The target is an SRPBCC family protein from a Solirubrobacterales bacterium, or possibly one domain of it.

Target sequence: MRTFTAHATAASGPHEVVQLLTDPDAIARWAPIPFEVLELDKRQLYPGATVRVRGQLAGQSAEFSVHVLEVSDERLTLVAQGPISIDVEYQLAPARGGSAIRASVSVLGHGLIGRLLAKATEALLAAGALQSSLNRLASQPQTAIAA

Starting minibinder: MDFDFRDDLSDEDRRFLRIYAAAFREFVRDYRREAEENGMDEEDFIEELIEAAEIFFGRFISAEDALEFVRLFLR

Here is the predicted structure of the unmutated complex.
Amino acid sequence: MRTFTAHATAASGPHEVVQLLTDPDAIARWAPIPFEVLELDKRQLYPGATVRVRGQLAGQSAEFSVHVLEVSDERLTLVAQGPISIDVEYQLAPARGGSAIRASVSVLGHGLIGRLLAKATEALLAAGALQSSLNRLASQPQTAIAA
Amino acid sequence: MDFDFRDDLSDEDRRFLRIYAAAFREFVRDYRREAEENGMDEEDFIEELIEAAEIFFGRFISAEDALEFVRLFLR
């Protein structure tokens, strides 16, 4: 199983970065793929939440159950489960003038079509999709409400 | 790859096509080995590859061309 990593520095502190990581509207602005939320109880992601989404992954439409594991000013972890399983981790640390962010993703395919989709997804990650997404996250302004 | 794709592809489409083709080539190699080990009928094997190709390349090729497209990866 291959893990892909990316690093960026944001001008916002870790607490503000967590707001961008847990707000579905913000995620839609920085995520590497389009998606639609199918079921969501609250406005923000929280530990133990399960969110159903439909996403475009490597050019294919698929449904995922997203299980949020940890949310803090230091770390966010989740697992998206569908035709492939995607493990996601963001690590946050204070840095001079803002935050240092590390993102990690790994992918596992299920069945014939899932294995092909996983290989295509890994190829996109190797081509820099995670780093490009993280750069967008790090460049986001704080949400308008927090101003 | 010599195949008659749509000629209005964007630079992004061509990048995705290259990524998908590379992934498909690896998939076909692994799946061919598995099919041979399991004694899978050649017709069933080809049909499954055509289905996978239509799913991943269907917006770049016509359905009538799917077999010809799959053959590029079996050589």

All structures and effects on binding came from a prediction model and its assessment of the interface, not from measurement.

## Candidate 1

Ile19→Glu and Glu34→Arg, both in the binder's first helix, made a poorer predicted binder than the parent, the starting design. Ile19 had packed against the target's Ala123 and Leu124, and Glu34 had formed a salt bridge with its Arg115. The model could not place the candidate confidently, perhaps because one change put charge on a nonpolar patch and the other set like charges together.

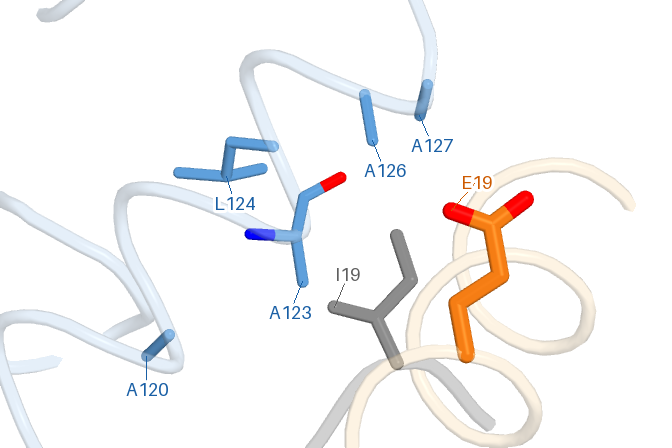
Ile19→Glu near target Ala123 and Leu124, with the old side chain gray, the new one orange and target residues blue. Throughout, dashed lines are the polar contacts of just the one model drawn; some don't hold up in repeat predictions, and the text doesn't count them.

## Candidate 2

With Phe16→Leu and Glu34→Val, the modelled interaction got weaker. In the parent, Phe16 touched the target's Leu124. Valine could not replace the charge pairing of Glu34 with target Arg115, but no reliable complex emerged to show which change mattered.

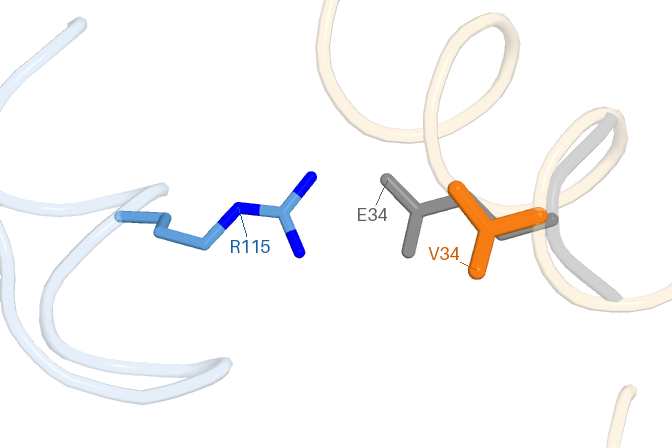
Glu34→Val beside target Arg115, laid onto the parent's pose.

## Candidate 3

Tyr31→Met, with Ala52→Tyr in the second helix, was inferior by the score. Tyr31 had rested on the target's Leu112, while Ala52 only grazed its Ile113 and Leu116. A tyrosine may have been too bulky for that gap, though the candidate's placement was uncertain.

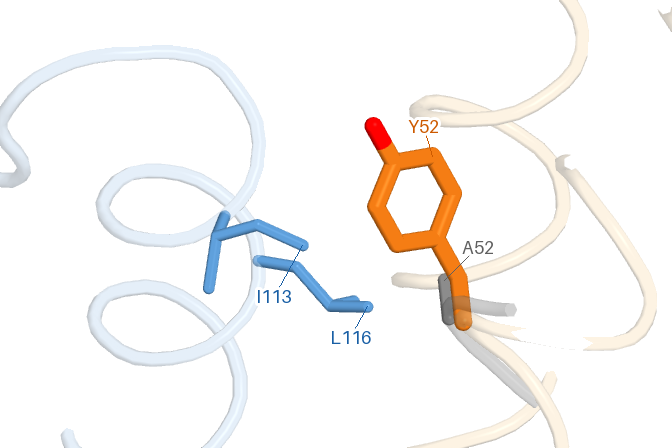
Ala52→Tyr near target Ile113 and Leu116.

## Candidate 4

Asp30→Tyr and Tyr31→Phe left the design less likely to bind, by the model, and without a dependable pose. Phenylalanine retained the ring that had met the target's Leu112, whereas replacing Asp30 removed the salt bridge to its Lys119. That lost charge seemed the likelier cause.

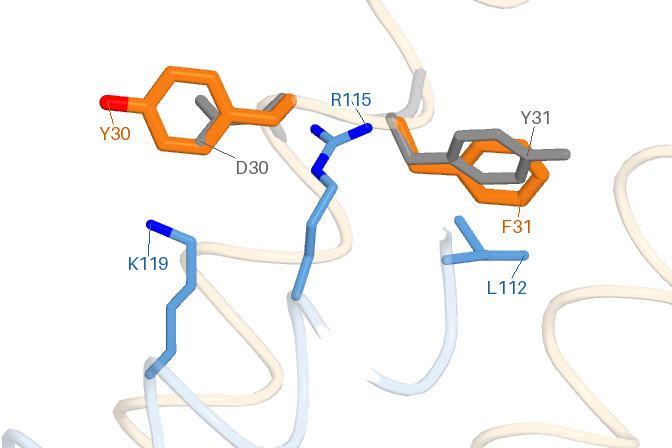
Asp30→Tyr and Tyr31→Phe by target Leu112, Arg115 and Lys119, overlaid on the parent's pose.

## Candidate 5

Ile19→Phe and Tyr20→Ile scored about level with the parent, which was kept. Phe19 covered the target's Ala123 and Leu124, as isoleucine had. Ile20 still touched target Ala58, but lacked tyrosine's contact with Ala120 and its hydrogen bonding to the loop backbone at Ala58 and Gly59. Either those interactions were dispensable or the larger Phe19 compensated.

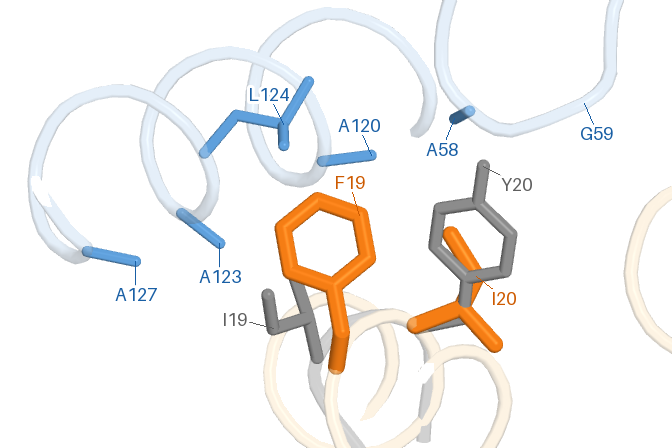
Ile19→Phe and Tyr20→Ile with target Ala58, Gly59, Ala120, Ala123 and Leu124.

## Candidate 6

Ala23→Ile and Phe56→Tyr weakened the modelled interaction. Ala23 had sat against the target's Lys119 and Ala120, and Phe56 against its Gln60, Ile113, Leu116 and Leu117. With no trustworthy pose, the cause stayed open: isoleucine may have crowded a close fit, or the new hydroxyl may have been costly to bury.

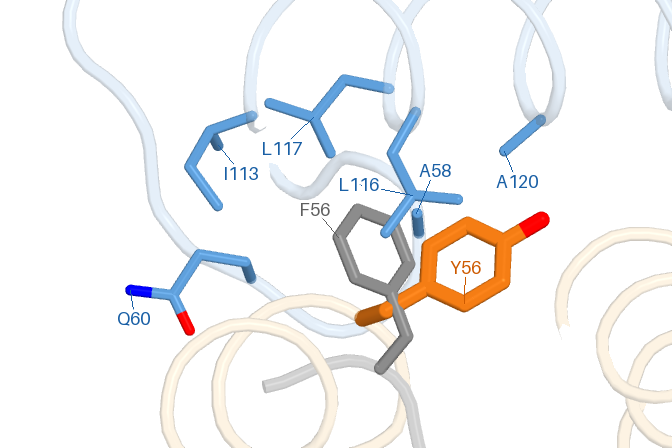
Phe56→Tyr among target Gln60, Ile113, Leu116 and Leu117.

## Candidate 7

The candidate carrying Tyr20→Lys and Phe27→Arg was a poorer predicted binder, with no settled position on the target. Tyr20 had reached the target's Ala58–Gly59 loop, and Phe27 had covered its Leu112 and Leu116. Arginine at 27 plausibly suited neither those leucines nor the positive Arg115 and Lys119 nearby.

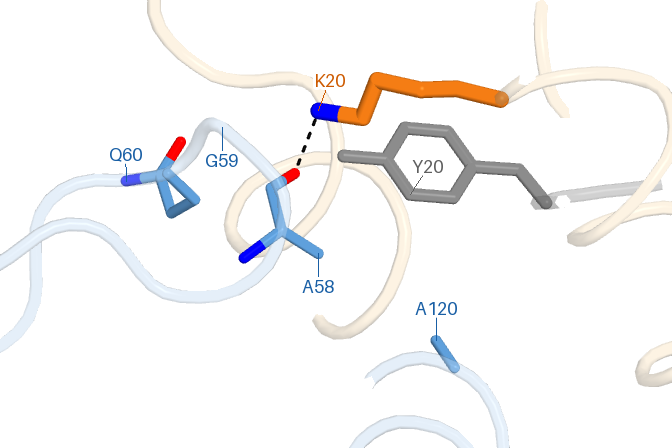
Tyr20→Lys near target Ala58, Gly59, Gln60 and Ala120.

## Candidate 8

Ala23→Lys and Glu26→Tyr proved inferior by the score, and the model was unsure of the complex. Glu26 had only brushed the target's Lys119, while Ala23 lay directly against that residue and Ala120. As in candidate 6, a larger side chain at 23 may not have fitted, and this one also brought a repelling charge.

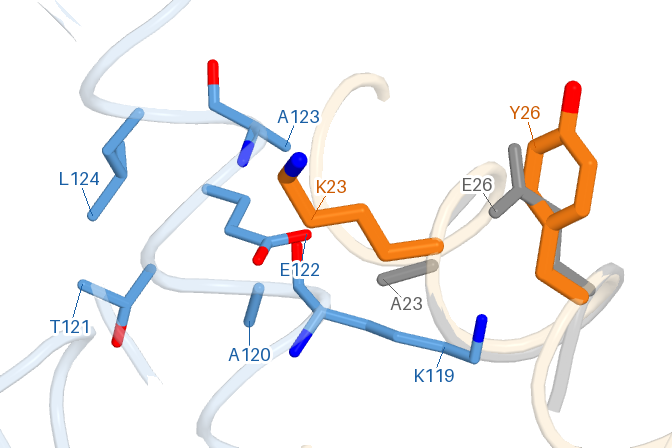
Ala23→Lys and Glu26→Tyr by target Lys119 and Ala120, laid onto the parent's pose.

## Candidate 9

After Phe24→Ala and Glu34→Tyr, binding was less likely, by the model. The changes removed the ring that had packed on the target's Leu116 and the acid that had paired with its Arg115. Either loss might explain why no convincing pose was found.

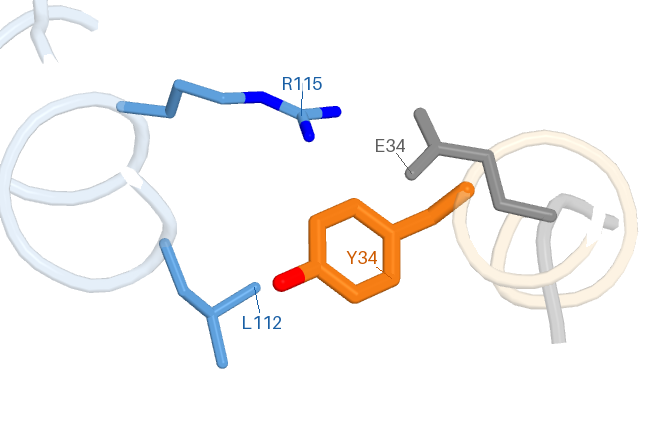
Glu34→Tyr near target Leu112 and Arg115, overlaid on the parent's pose.

## Candidate 10

Ile19→Gly and Glu26→Ala gave a weaker modelled interaction and an unreliable pose. Glu26 had made little contact, so suspicion fell on glycine, which offered no side chain to the target's Ala123 and Leu124 and tends to destabilize helices.

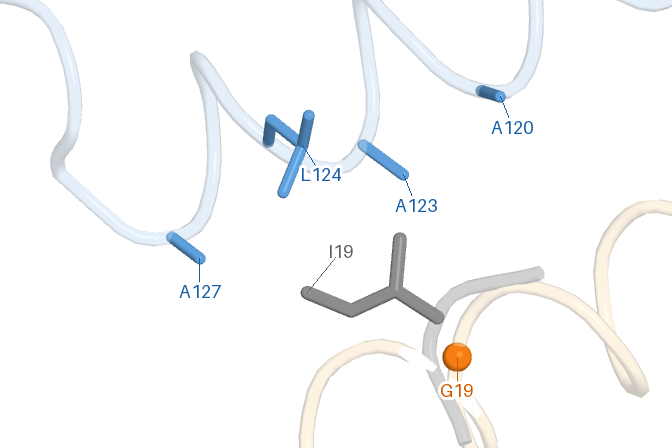
Ile19→Gly near target Ala123 and Leu124, laid onto the parent's pose.

## Candidate 11

Phe45→Leu and Ile55→Trp, both in the second helix, produced a better predicted binder, which became the parent. Position 45 made no consistent target contact before or after. Trp55 kept the hydrogen bond from its backbone to the target's Gln60 and the packing on Ile113, and also reached Leu117. The binder's Ala52 gained contact with target Leu112, and its Phe56 with target Ala120. The broad indole ring probably covered more nonpolar surface, although its effect was not separated from that of Leu45.

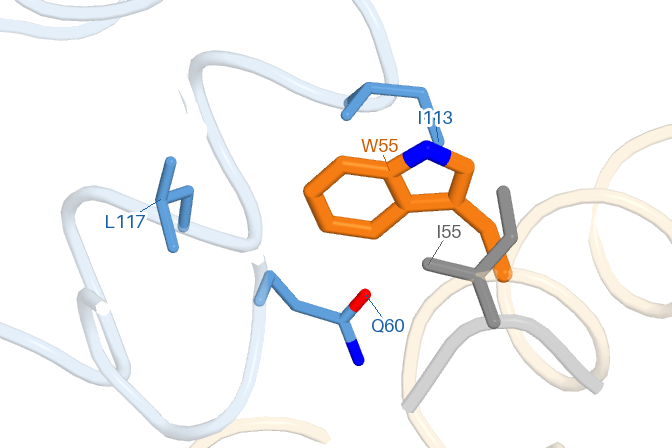
Ile55→Trp against target Gln60, Ile113 and Leu117.

## Candidate 12

Tyr20→Lys and Tyr31→Glu were together superior by the score, and both were carried forward. Tyr20's packing on the target's Ala58 and Ala120 gave way to a hydrogen bond from Lys20 to the Ala58 backbone. Position 31 traded packing on target Leu112 for a salt bridge with Arg115. Meanwhile, the binder's Glu34 lost its own bridge to Arg115, and Phe16 left target Leu124.

Glu31 may simply have been better placed to meet the arginine. The same Lys20 had appeared in candidate 7, which pointed toward Arg27 as the problem there, though the parents differed.

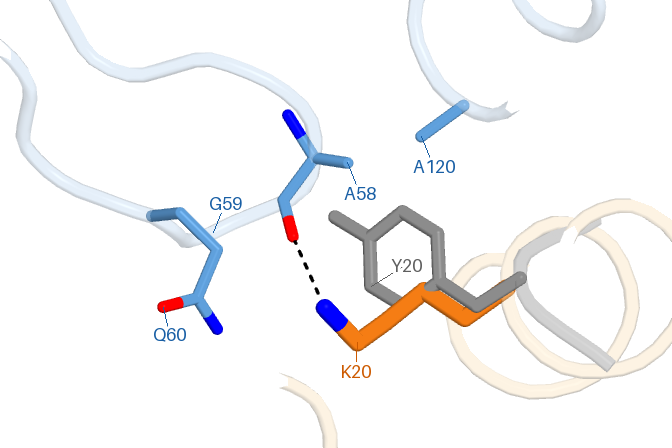
Tyr20→Lys beside target Ala58, Gly59 and Gln60.

## Candidate 13

With Phe16→Val and Phe27→Tyr, the design was less likely to bind than its parent, by the model. Phe16 had been lying against the target's Ala58 and Gly59, where the shorter valine made no steady contact. Tyr27 retained the packing on target Leu112, Arg115 and Leu116 and added a hydrogen bond to the Leu112 backbone. That extra bond did not secure a net gain.

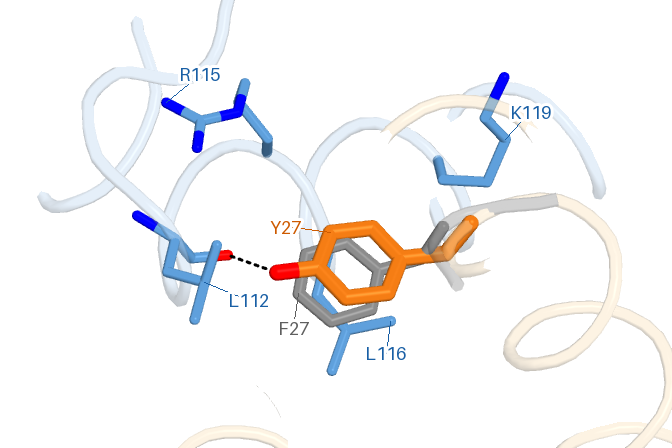
Phe27→Tyr among target Leu112, Arg115, Leu116 and Lys119.

## Candidate 14

Lys20→Arg and Phe24→Met made the modelled interaction much weaker. Arg20 kept the hydrogen bond to the target's Ala58 backbone and also touched Gln60, and Met24 still met target Leu116. However, the binder's Phe56 lost both the packing and the backbone hydrogen bond it had been making with Gln60. The larger arginine may have displaced it, or flexible methionine may have supported the interface less well than a ring.

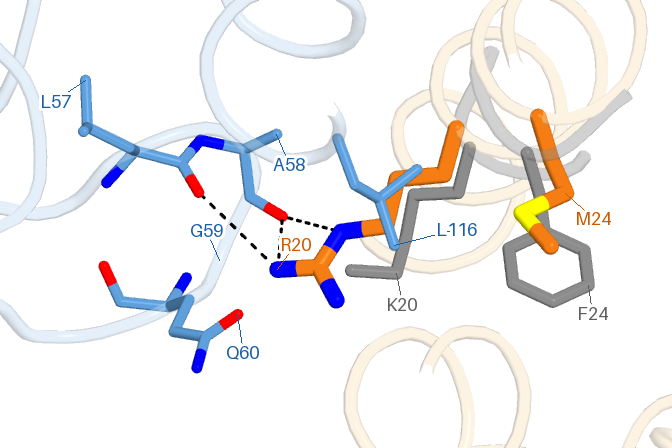
Lys20→Arg and Phe24→Met with target Ala58, Gln60 and Leu116.

## Candidate 15

Phe24→Leu and Phe56→Leu yielded a far poorer predicted binder that the model could not position with confidence. Both rings had packed on the target's Leu116, and Phe56 also on its Gln60 and Ala120. Leucine is hydrophobic too, so the loss suggested that size and shape mattered at this central patch.

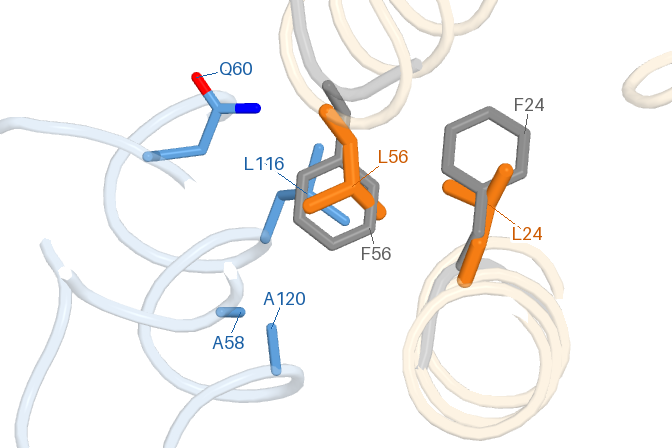
Phe24→Leu and Phe56→Leu around target Gln60, Leu116 and Ala120.

## Candidate 16

Phe16→Trp with Phe27→Tyr was inferior by the score. Trp16 touched the target's Ala58 and Leu124, but no longer Gly59. Tyr27 again hydrogen-bonded to the target's Leu112 backbone and packed on Arg115 and Leu116, this time without packing on Leu112. It had now accompanied two setbacks, hinting that the bond did not repay the cost of taking a hydroxyl out of water.

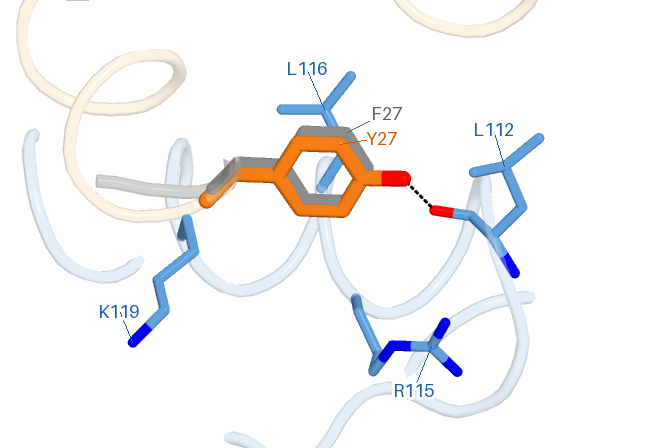
Phe27→Tyr beside target Leu112, Arg115 and Leu116.

## Candidate 17

Phe27→Gln and Asp30→Trp made binding far less likely, by the model, and left no credible pose. Phe27 had spanned the target's Leu112, Arg115 and Leu116, and Asp30 had paired with its Lys119. Losing nonpolar cover and a salt bridge together probably accounted for the drop.

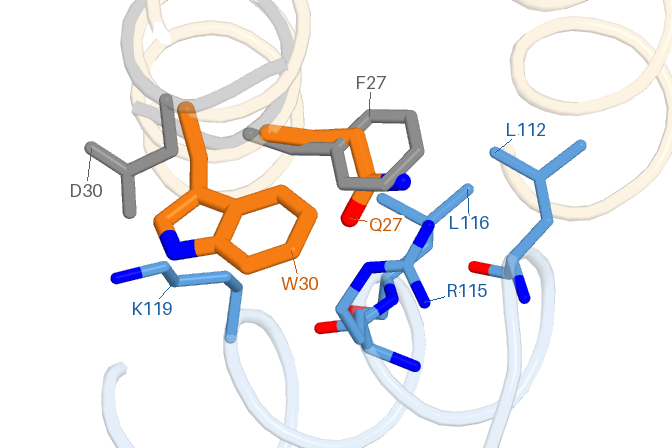
Phe27→Gln and Asp30→Trp by target Leu112, Arg115, Leu116 and Lys119, overlaid on the parent's pose.

## Candidate 18

Phe16→Tyr and Glu26→Arg left the modelled interaction essentially unchanged, and neither was retained. Tyr16 kept the packing on the target's Ala58 and Gly59 and added hydrogen bonding to their backbone. Arg26, like the glutamate, scarcely reached target Lys119. New hydrogen bonding again brought no evident net benefit.

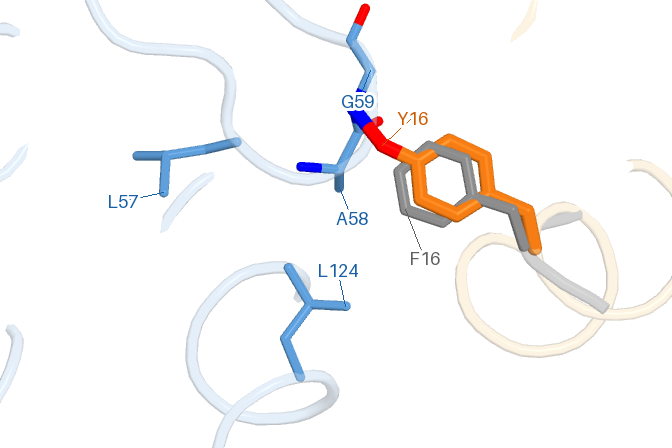
Phe16→Tyr beside target Ala58 and Gly59.

## Candidate 19

Phe16→Leu and Glu47→Arg gave a better predicted binder, and both were kept. Leu16 packed on the target's Ala58 but gave up Gly59, while position 47, in the second helix, had no steady target contact with either side chain. These contacts did not explain the gain. Leu16 had also been part of the weaker candidate 2, so its value may have depended on the parent or the accompanying change.

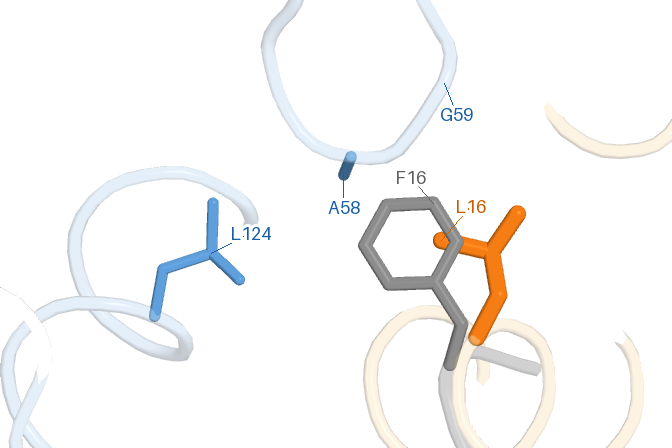
Phe16→Leu near target Ala58, Gly59 and Leu124.

## What the predictions favored

Candidate 19 was the best design overall, far superior to the start by the score and with a confidently predicted interface. It carried Phe16→Leu, Tyr20→Lys, Tyr31→Glu, Phe45→Leu, Glu47→Arg and Ile55→Trp.

Final sequence: MDFDFRDDLSDEDRRLLRIKAAAFREFVRDERREAEENGMDEEDLIRELIEAAEWFFGRFISAEDALEFVRLFLR

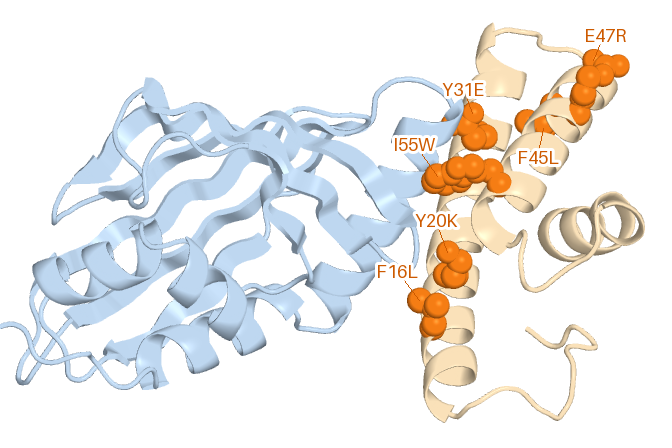
The final complex, with the target pale blue, the binder pale orange and side chains that differ from the start as orange spheres.

Because changes came in pairs, preferences at single positions remained inferences. The predictions favored an aromatic center against the target's helical surface around Leu112, Ile113, Leu116 and Leu117, supplied by the binder's Phe24, Phe27, Trp55 and Phe56. Trp55 and Phe56 also met Gln60 on a target strand. Alongside these, the binder's Glu48 touched target Leu112, a small Ala23 fitted against Lys119 and Ala120, and a hydrophobic residue at 19 covered Leu124.

At the edges, the model favored acids at binder positions 30 and 31, pairing with the target's Lys119 and Arg115. At the target's Ala58 loop, it favored lysine at 20 to bond with the backbone, with leucine at 16 packing nearby.

The changes to avoid, on these predictions, were smaller or more polar side chains at 24, 27 and 56, bulk at 23, glutamate or glycine at 19, arginine at 20 together with methionine at 24, and leaving either the target's Arg115 or its Lys119 without an acidic partner.